Interviewer: The target is a 4'-phosphopantetheinyl transferase domain-containing protein from Amycolatopsis: MTTLVGVDALRVAELDLLARRGWFLKFLFSQEEIDDLATAGSVCLACRFAAKEAVLKMLRTCLSGSVPPAQIVLRRSGAGATSVELRGAASERARALGIERVDVSISCERGLVIAVALGTA

The starting binder is a nanobody, numbered sequentially along its chain: QVQLVESGGGSVQAGGSLRLSCAASGYTLSRVTMGWFRQAPGKEREGVAALLTLFGRGYYADSVKGRFTVSLDNAKNTVYLQMNSLKPEDTALYYCAALIGRLQETLRPEEYNYWGQGTQVTVSA

Where do they meet?

Designer: At a mostly helical site. The target offers a hydrophobic patch, including Leu18, Trp23, Phe24, Phe27, Phe49 and Leu63, which the binder's CDR2 loop covers. CDR1 reaches the target's acidic Asp8 and Glu53, while CDR3 lies along its Glu14, Leu17 and Arg21. Every structure and binding outcome here is computed, and none is measured.

Interviewer: What happens to affinity with glutamate in place of the binder's Arg31, alanine in place of Phe55 and glycine in place of Arg102?

Designer: Predicted affinity falls sharply. Arg31 forms salt bridges with the target's Asp8 and Glu53, Phe55 fills the hydrophobic patch, and Arg102 rests on target Leu17. The mutant cannot be placed reliably, so charge repulsion and lost packing are only plausible causes. The starting design remains the incumbent, our best so far.

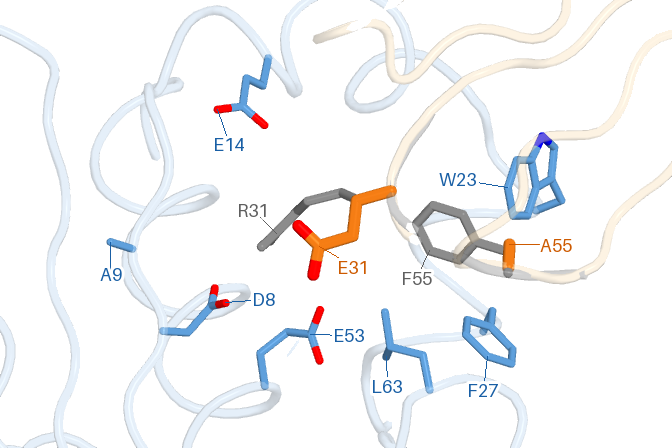
Glutamate in place of Arg31 and alanine in place of Phe55, overlaid on the earlier pose, with old side chains gray, new ones orange and target residues, including Asp8, Trp23 and Glu53, blue. Each close-up shows one of several predicted models, with close polar atoms joined by dashes; some don't hold up in repeat predictions, and the text doesn't count them.

Interviewer: Would you expect tyrosine in place of Leu103 to loosen the binder's hold?

Designer: No, the predicted hold is about the same, so the incumbent stays. Tyrosine keeps leucine's backbone hydrogen bond to target Glu14 and its contact with Leu18. It also lies against the target's Glu14 and Leu15, without evident benefit.

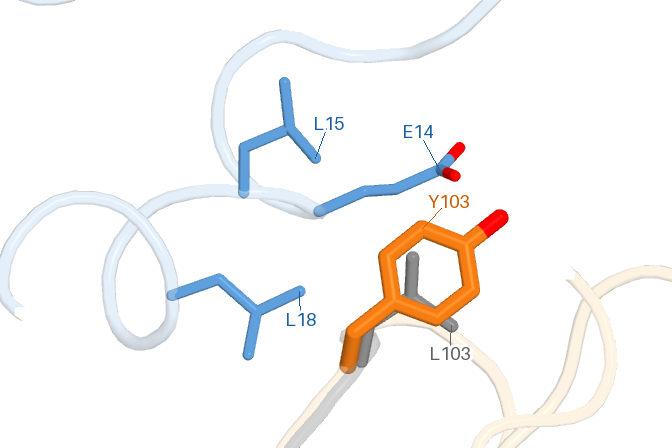
Tyrosine in place of Leu103, beside target Glu14, Leu15 and Leu18.

Interviewer: Does phenylalanine in place of Leu103 favour or disfavour binding?

Designer: It does neither in the predictions, and is not kept. The backbone bond to target Glu14 and the Leu18 contact persist, and the ring reaches Leu15. This position seems to tolerate several bulky side chains.

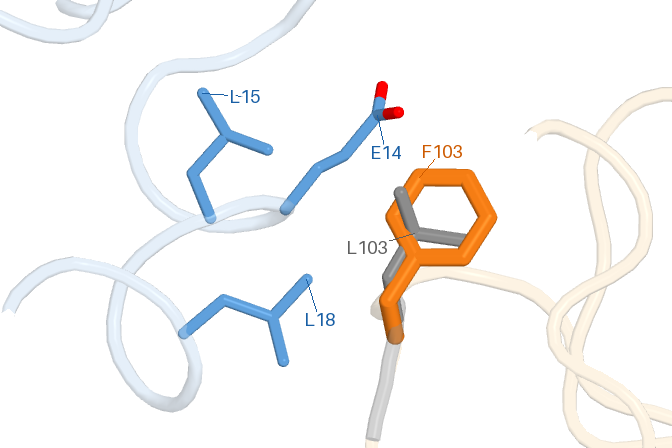
Phenylalanine in place of Leu103, beside target Glu14, Leu15 and Leu18.

Interviewer: Should tyrosine in place of Arg57 be avoided?

Designer: Yes, predicted binding drops, so arginine stays. Either side chain leans on target Trp23. Elsewhere, binder Arg31 gains a salt bridge to target Glu14, and binder Leu52 takes over from Leu103 against target Leu18. These shifts don't readily explain the loss.

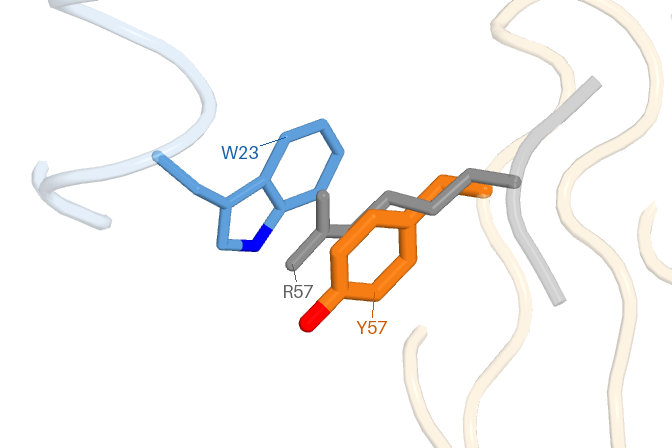
Tyrosine in place of Arg57, beside target Trp23.

Interviewer: How does affinity respond to arginine in place of Ser30, methionine in place of Leu54 and tryptophan in place of Tyr59?

Designer: Computed affinity rises, and this mutant becomes the incumbent. Where Ser30 has no lasting partner, arginine forms salt bridges with the target's Asp8 and Glu53, although near its positive Lys57. Met54 keeps leucine's contacts with target Phe49 and Leu63 and adds Glu53, while binder Leu52 picks up target Leu18. Neither residue at position 59 makes steady contact. The new charge pairing is an attractive explanation, but no substitution is isolated.

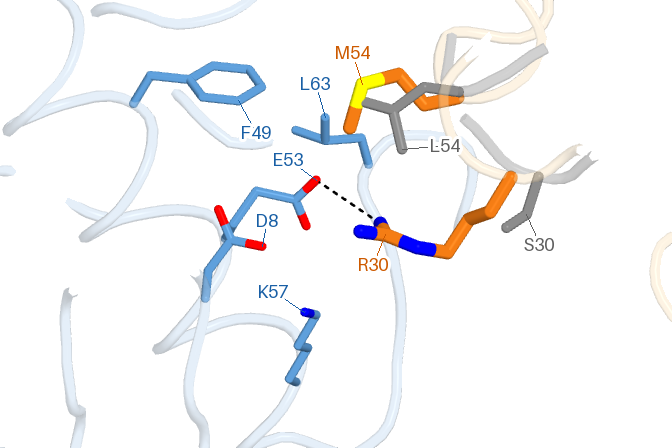
Methionine in place of Leu54 and arginine in place of Ser30, with target Asp8, Phe49, Glu53, Lys57 and Leu63.

Interviewer: Would leucine in place of Phe55 loosen the hold?

Designer: No, it tightens the modelled hold and is carried forward. Leucine retains the target's Trp23, Phe24, Phe27 and Leu63 but gives up Leu18 and Phe49. Binder Met54 trades target Glu53 for Phe24, and binder Trp59 and Glu105 settle against target Trp23 and Arg21, respectively. Perhaps a somewhat smaller hydrophobic side chain lets its neighbours fit better.

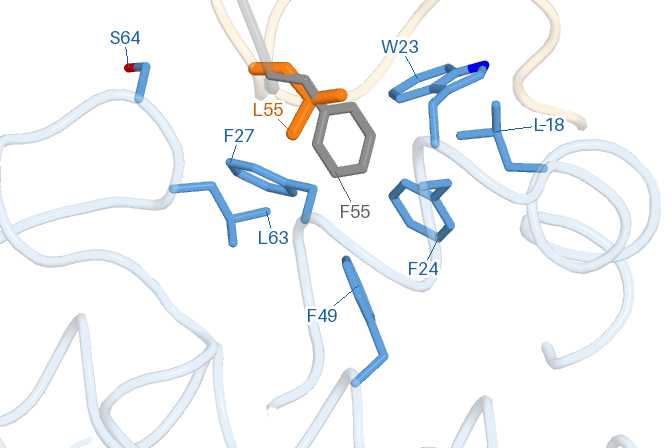
Leucine in place of Phe55, with target residues including Trp23, Phe24, Phe27 and Leu63.

Interviewer: Comment on whether tyrosine in place of Arg31, arginine in place of Gly101 and methionine in place of Leu103 favour or disfavour binding.

Designer: Together they strongly disfavour predicted binding and are dropped. Tyr31 touches target Phe49, but offers only hydrogen bonds to Asp8 and Glu53, where arginine makes salt bridges and also bonds to the Ala9 backbone. Met103 keeps target Leu18 but loses the backbone bond to Glu14. Position 101 only grazes the target either way. Either loss of polar contacts could contribute.

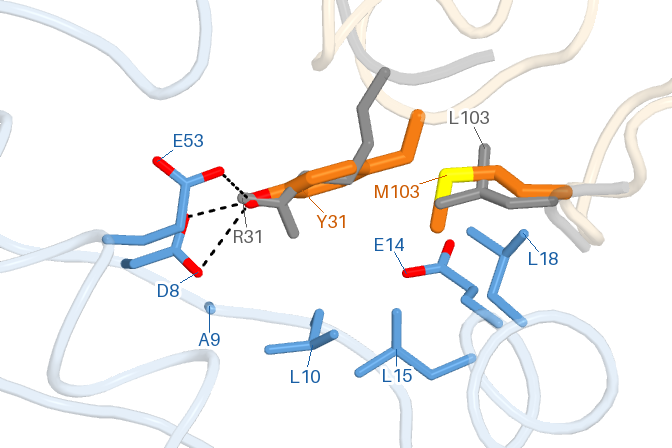
Tyrosine in place of Arg31 and methionine in place of Leu103, with target residues including Asp8, Glu14, Leu18 and Glu53.

Interviewer: Should asparagine in place of Arg57 be avoided?

Designer: Not necessarily; it's predicted to be neutral, and the incumbent stands. The shorter side chain only brushes target Trp23, while binder Arg31 gains a salt bridge to target Glu14. Arginine's packing here appears dispensable.

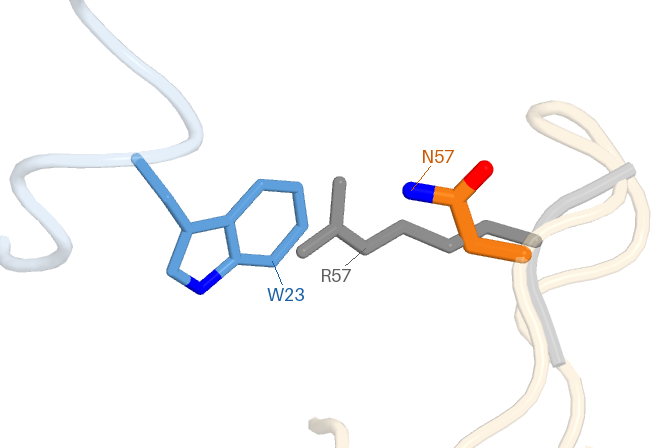
Asparagine in place of Arg57, beside target Trp23.

Interviewer: What happens to affinity with aspartate in place of both Leu52 and Arg57, plus tryptophan in place of Arg102?

Designer: Predicted affinity falls steeply, and none is kept. In the incumbent, these positions cover the target's Leu17, Leu18 and Trp23. Carboxylates would probably suit that greasy surface poorly, but the mutant has no trustworthy pose to support that reading.

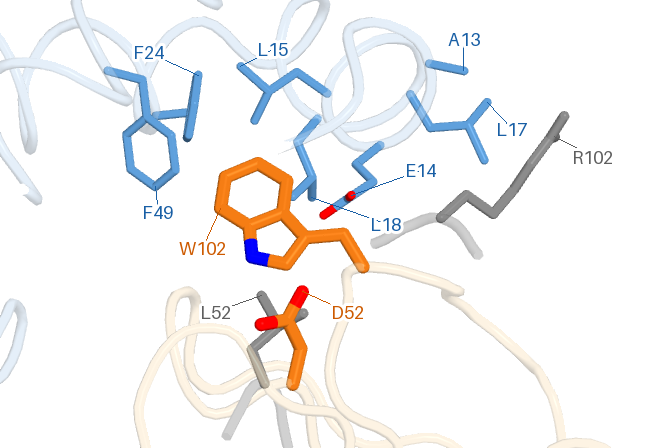
Tryptophan in place of Arg102 and aspartate in place of Leu52, with target residues including Leu17, Leu18 and Phe24.

Interviewer: Would you expect a looser hold from phenylalanine in place of Trp59, tyrosine in place of Arg102 and methionine in place of Gln104?

Designer: Yes, the computed hold loosens, so the incumbent stays. Position 59 loses target Trp23, position 102 moves from target Leu17 to Ala13, and Met104 stays on Leu17. Binder Leu52 and Glu105 also stop packing against target Leu18 and Arg21. Thinner packing overall may be the cause.

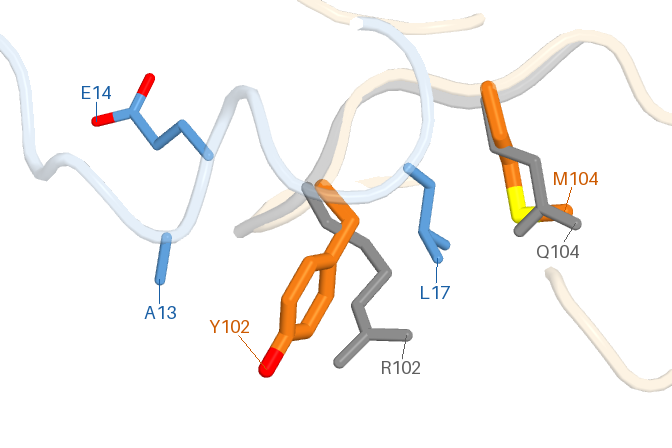
Tyrosine in place of Arg102 and methionine in place of Gln104, with target Ala13, Glu14 and Leu17.

Interviewer: On this incumbent, does tyrosine in place of Leu103 favour or disfavour binding?

Designer: It does neither, by prediction, so leucine remains. Tyrosine adds a hydrogen bond to target Glu14 and packing against Glu14 and Leu15. However, binder Arg30 loses its salt bridge to target Glu53, and binder Met54 leaves target Phe24. The gains and losses may cancel.

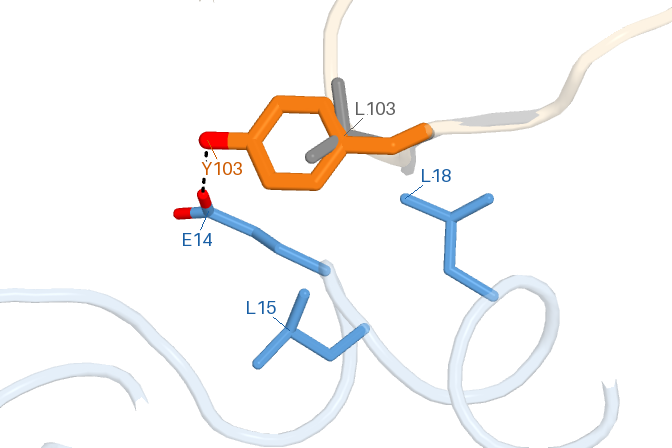
Tyrosine in place of Leu103, with target Glu14, Leu15 and Leu18.

Interviewer: Is leucine in place of Glu105 something to avoid?

Designer: Not necessarily; modelled binding is about the same, and the incumbent stays. Glutamate has a salt bridge to target Arg21 and a hydrogen bond to Trp23, whereas leucine finds no lasting partner. Binder Trp59 also loses target Trp23. The contacts don't explain why so little changes.

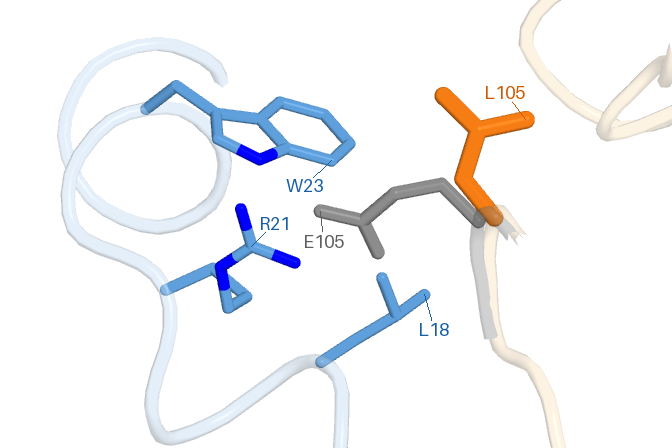
Leucine in place of Glu105, with target Leu18, Arg21 and Trp23.

Interviewer: What does affinity do with histidine in place of Gly56, isoleucine in place of Arg57 and tyrosine in place of Leu103?

Designer: It is predicted to fall, so the mutant is set aside. Position 56 skims target Ser64 either way, Ile57 retains little contact with target Trp23, and binder Met54 loses target Phe24. Tyr103 again adds contacts with target Glu14 and Leu15. Since tyrosine alone is neutral, suspicion falls on the other substitutions or the combination.

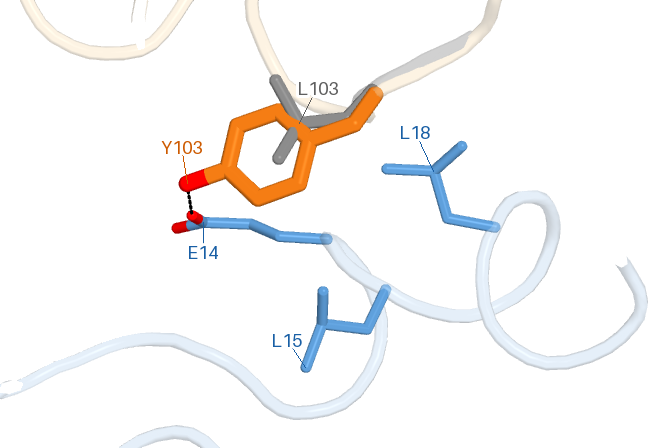
Tyrosine in place of Leu103, alongside target Glu14, Leu15 and Leu18.

Interviewer: Would valine in place of Arg57, isoleucine in place of Gln104 and phenylalanine in place of Glu105 loosen the hold?

Designer: Yes, the predicted hold loosens greatly, and the incumbent stands. Val57 loses target Trp23, while Ile104 keeps target Leu17. Phe105 lies on the target's Leu18 and Trp23, without glutamate's polar bonds. The binder's Trp59, Arg102 and Leu103 all lose packing too, which suggests a disturbance across both loops.

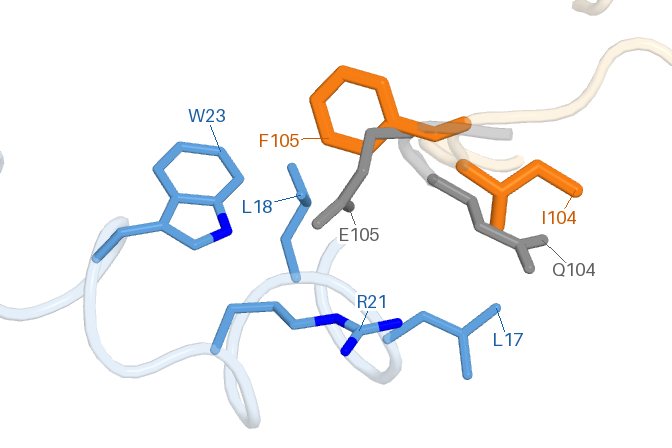
Phenylalanine in place of Glu105 and isoleucine in place of Gln104, with target Leu17, Leu18, Arg21 and Trp23.

Interviewer: Do phenylalanine in place of Met54, lysine in place of Leu99 and tyrosine in place of Leu103 favour or disfavour binding?

Designer: They favour predicted binding, giving a new incumbent. Phe54 keeps target Phe49, exchanges Phe24 and Leu63 for Leu18, and gains a backbone hydrogen bond with Ser64. Tyr103 adds its contacts with target Glu14 and Leu15, while position 99 has no steady contact before or after. Tyrosine alone is neutral, so Phe54 is a plausible contributor, though its effect cannot be separated from the others.

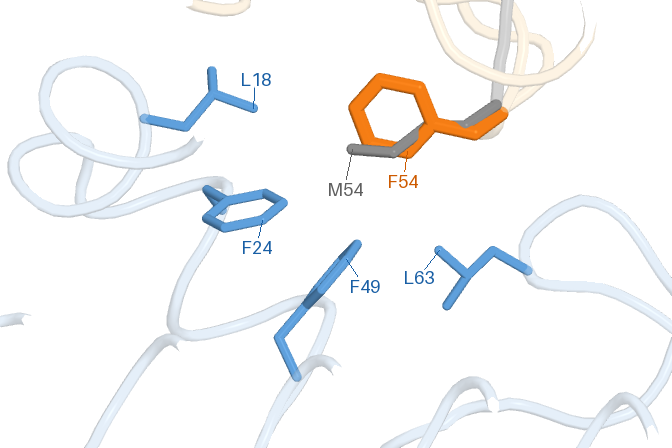
Phenylalanine in place of Met54, with target Leu18, Phe24, Phe49 and Leu63.

Interviewer: Should serine in place of Leu52, phenylalanine in place of Arg57 and isoleucine in place of Arg102 be avoided?

Designer: As a set, yes: expected binding drops sharply, so they are not kept. Leu52 sits against the target's Leu18 and Trp23, Arg57 against its Trp23, and Arg102 against its Ala13 and Leu17. A small polar serine may leave hydrophobic surface uncovered, but the mutant's placement is too uncertain to tell.

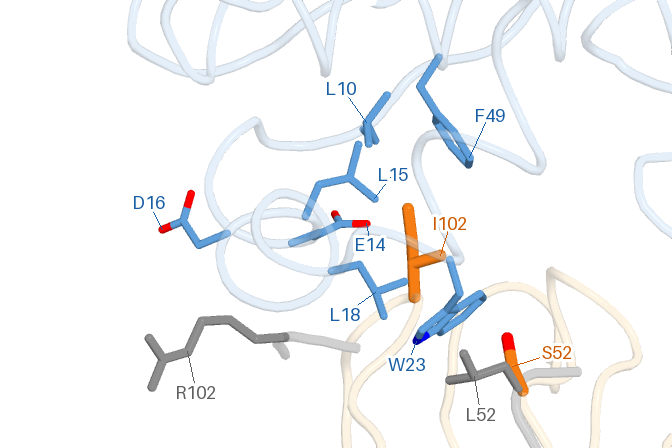
Isoleucine in place of Arg102 and serine in place of Leu52, overlaid on the earlier pose, with target residues including Glu14, Leu18 and Trp23.

Interviewer: Which design comes out best overall?

Designer: The one carrying Arg30, Phe54, Leu55, Trp59, Lys99 and Tyr103. Its interface is confidently modelled, and it is predicted to bind far better than the start: QVQLVESGGGSVQAGGSLRLSCAASGYTLRRVTMGWFRQAPGKEREGVAALLTFLGRGWYADSVKGRFTVSLDNAKNTVYLQMNSLKPEDTALYYCAAKIGRYQETLRPEEYNYWGQGTQVTVSA

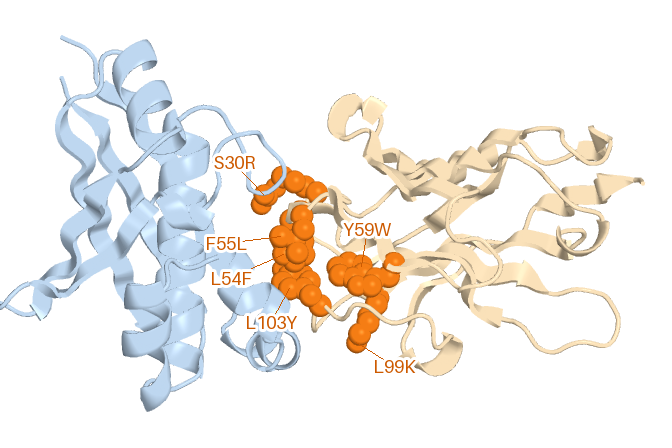
The whole final complex, with the target pale blue, the binder pale orange and side chains that differ from the start as orange spheres.

Interviewer: So what does this target want from a binder?

Designer: The predictions favour arginines at binder positions 30 and 31, facing the target's Asp8 and Glu53. Over the hydrophobic patch they favour leucine at 52, phenylalanine at 54, tryptophan at 59 and leucine rather than phenylalanine at 55. Only that last preference rests on a single substitution; the others come from combinations.

In CDR3, position 103 accepts leucine, phenylalanine or tyrosine, each keeping the backbone bond to target Glu14. Binder Arg102 and Gln104 cover target Leu17, while Glu105 can give way to leucine at little predicted cost.

The predictions argue against tyrosine at 57, though asparagine is tolerated. They also disfavour every combination that removes the positive charge at 31, makes 52 polar or replaces Arg102, although none of those changes is seen alone.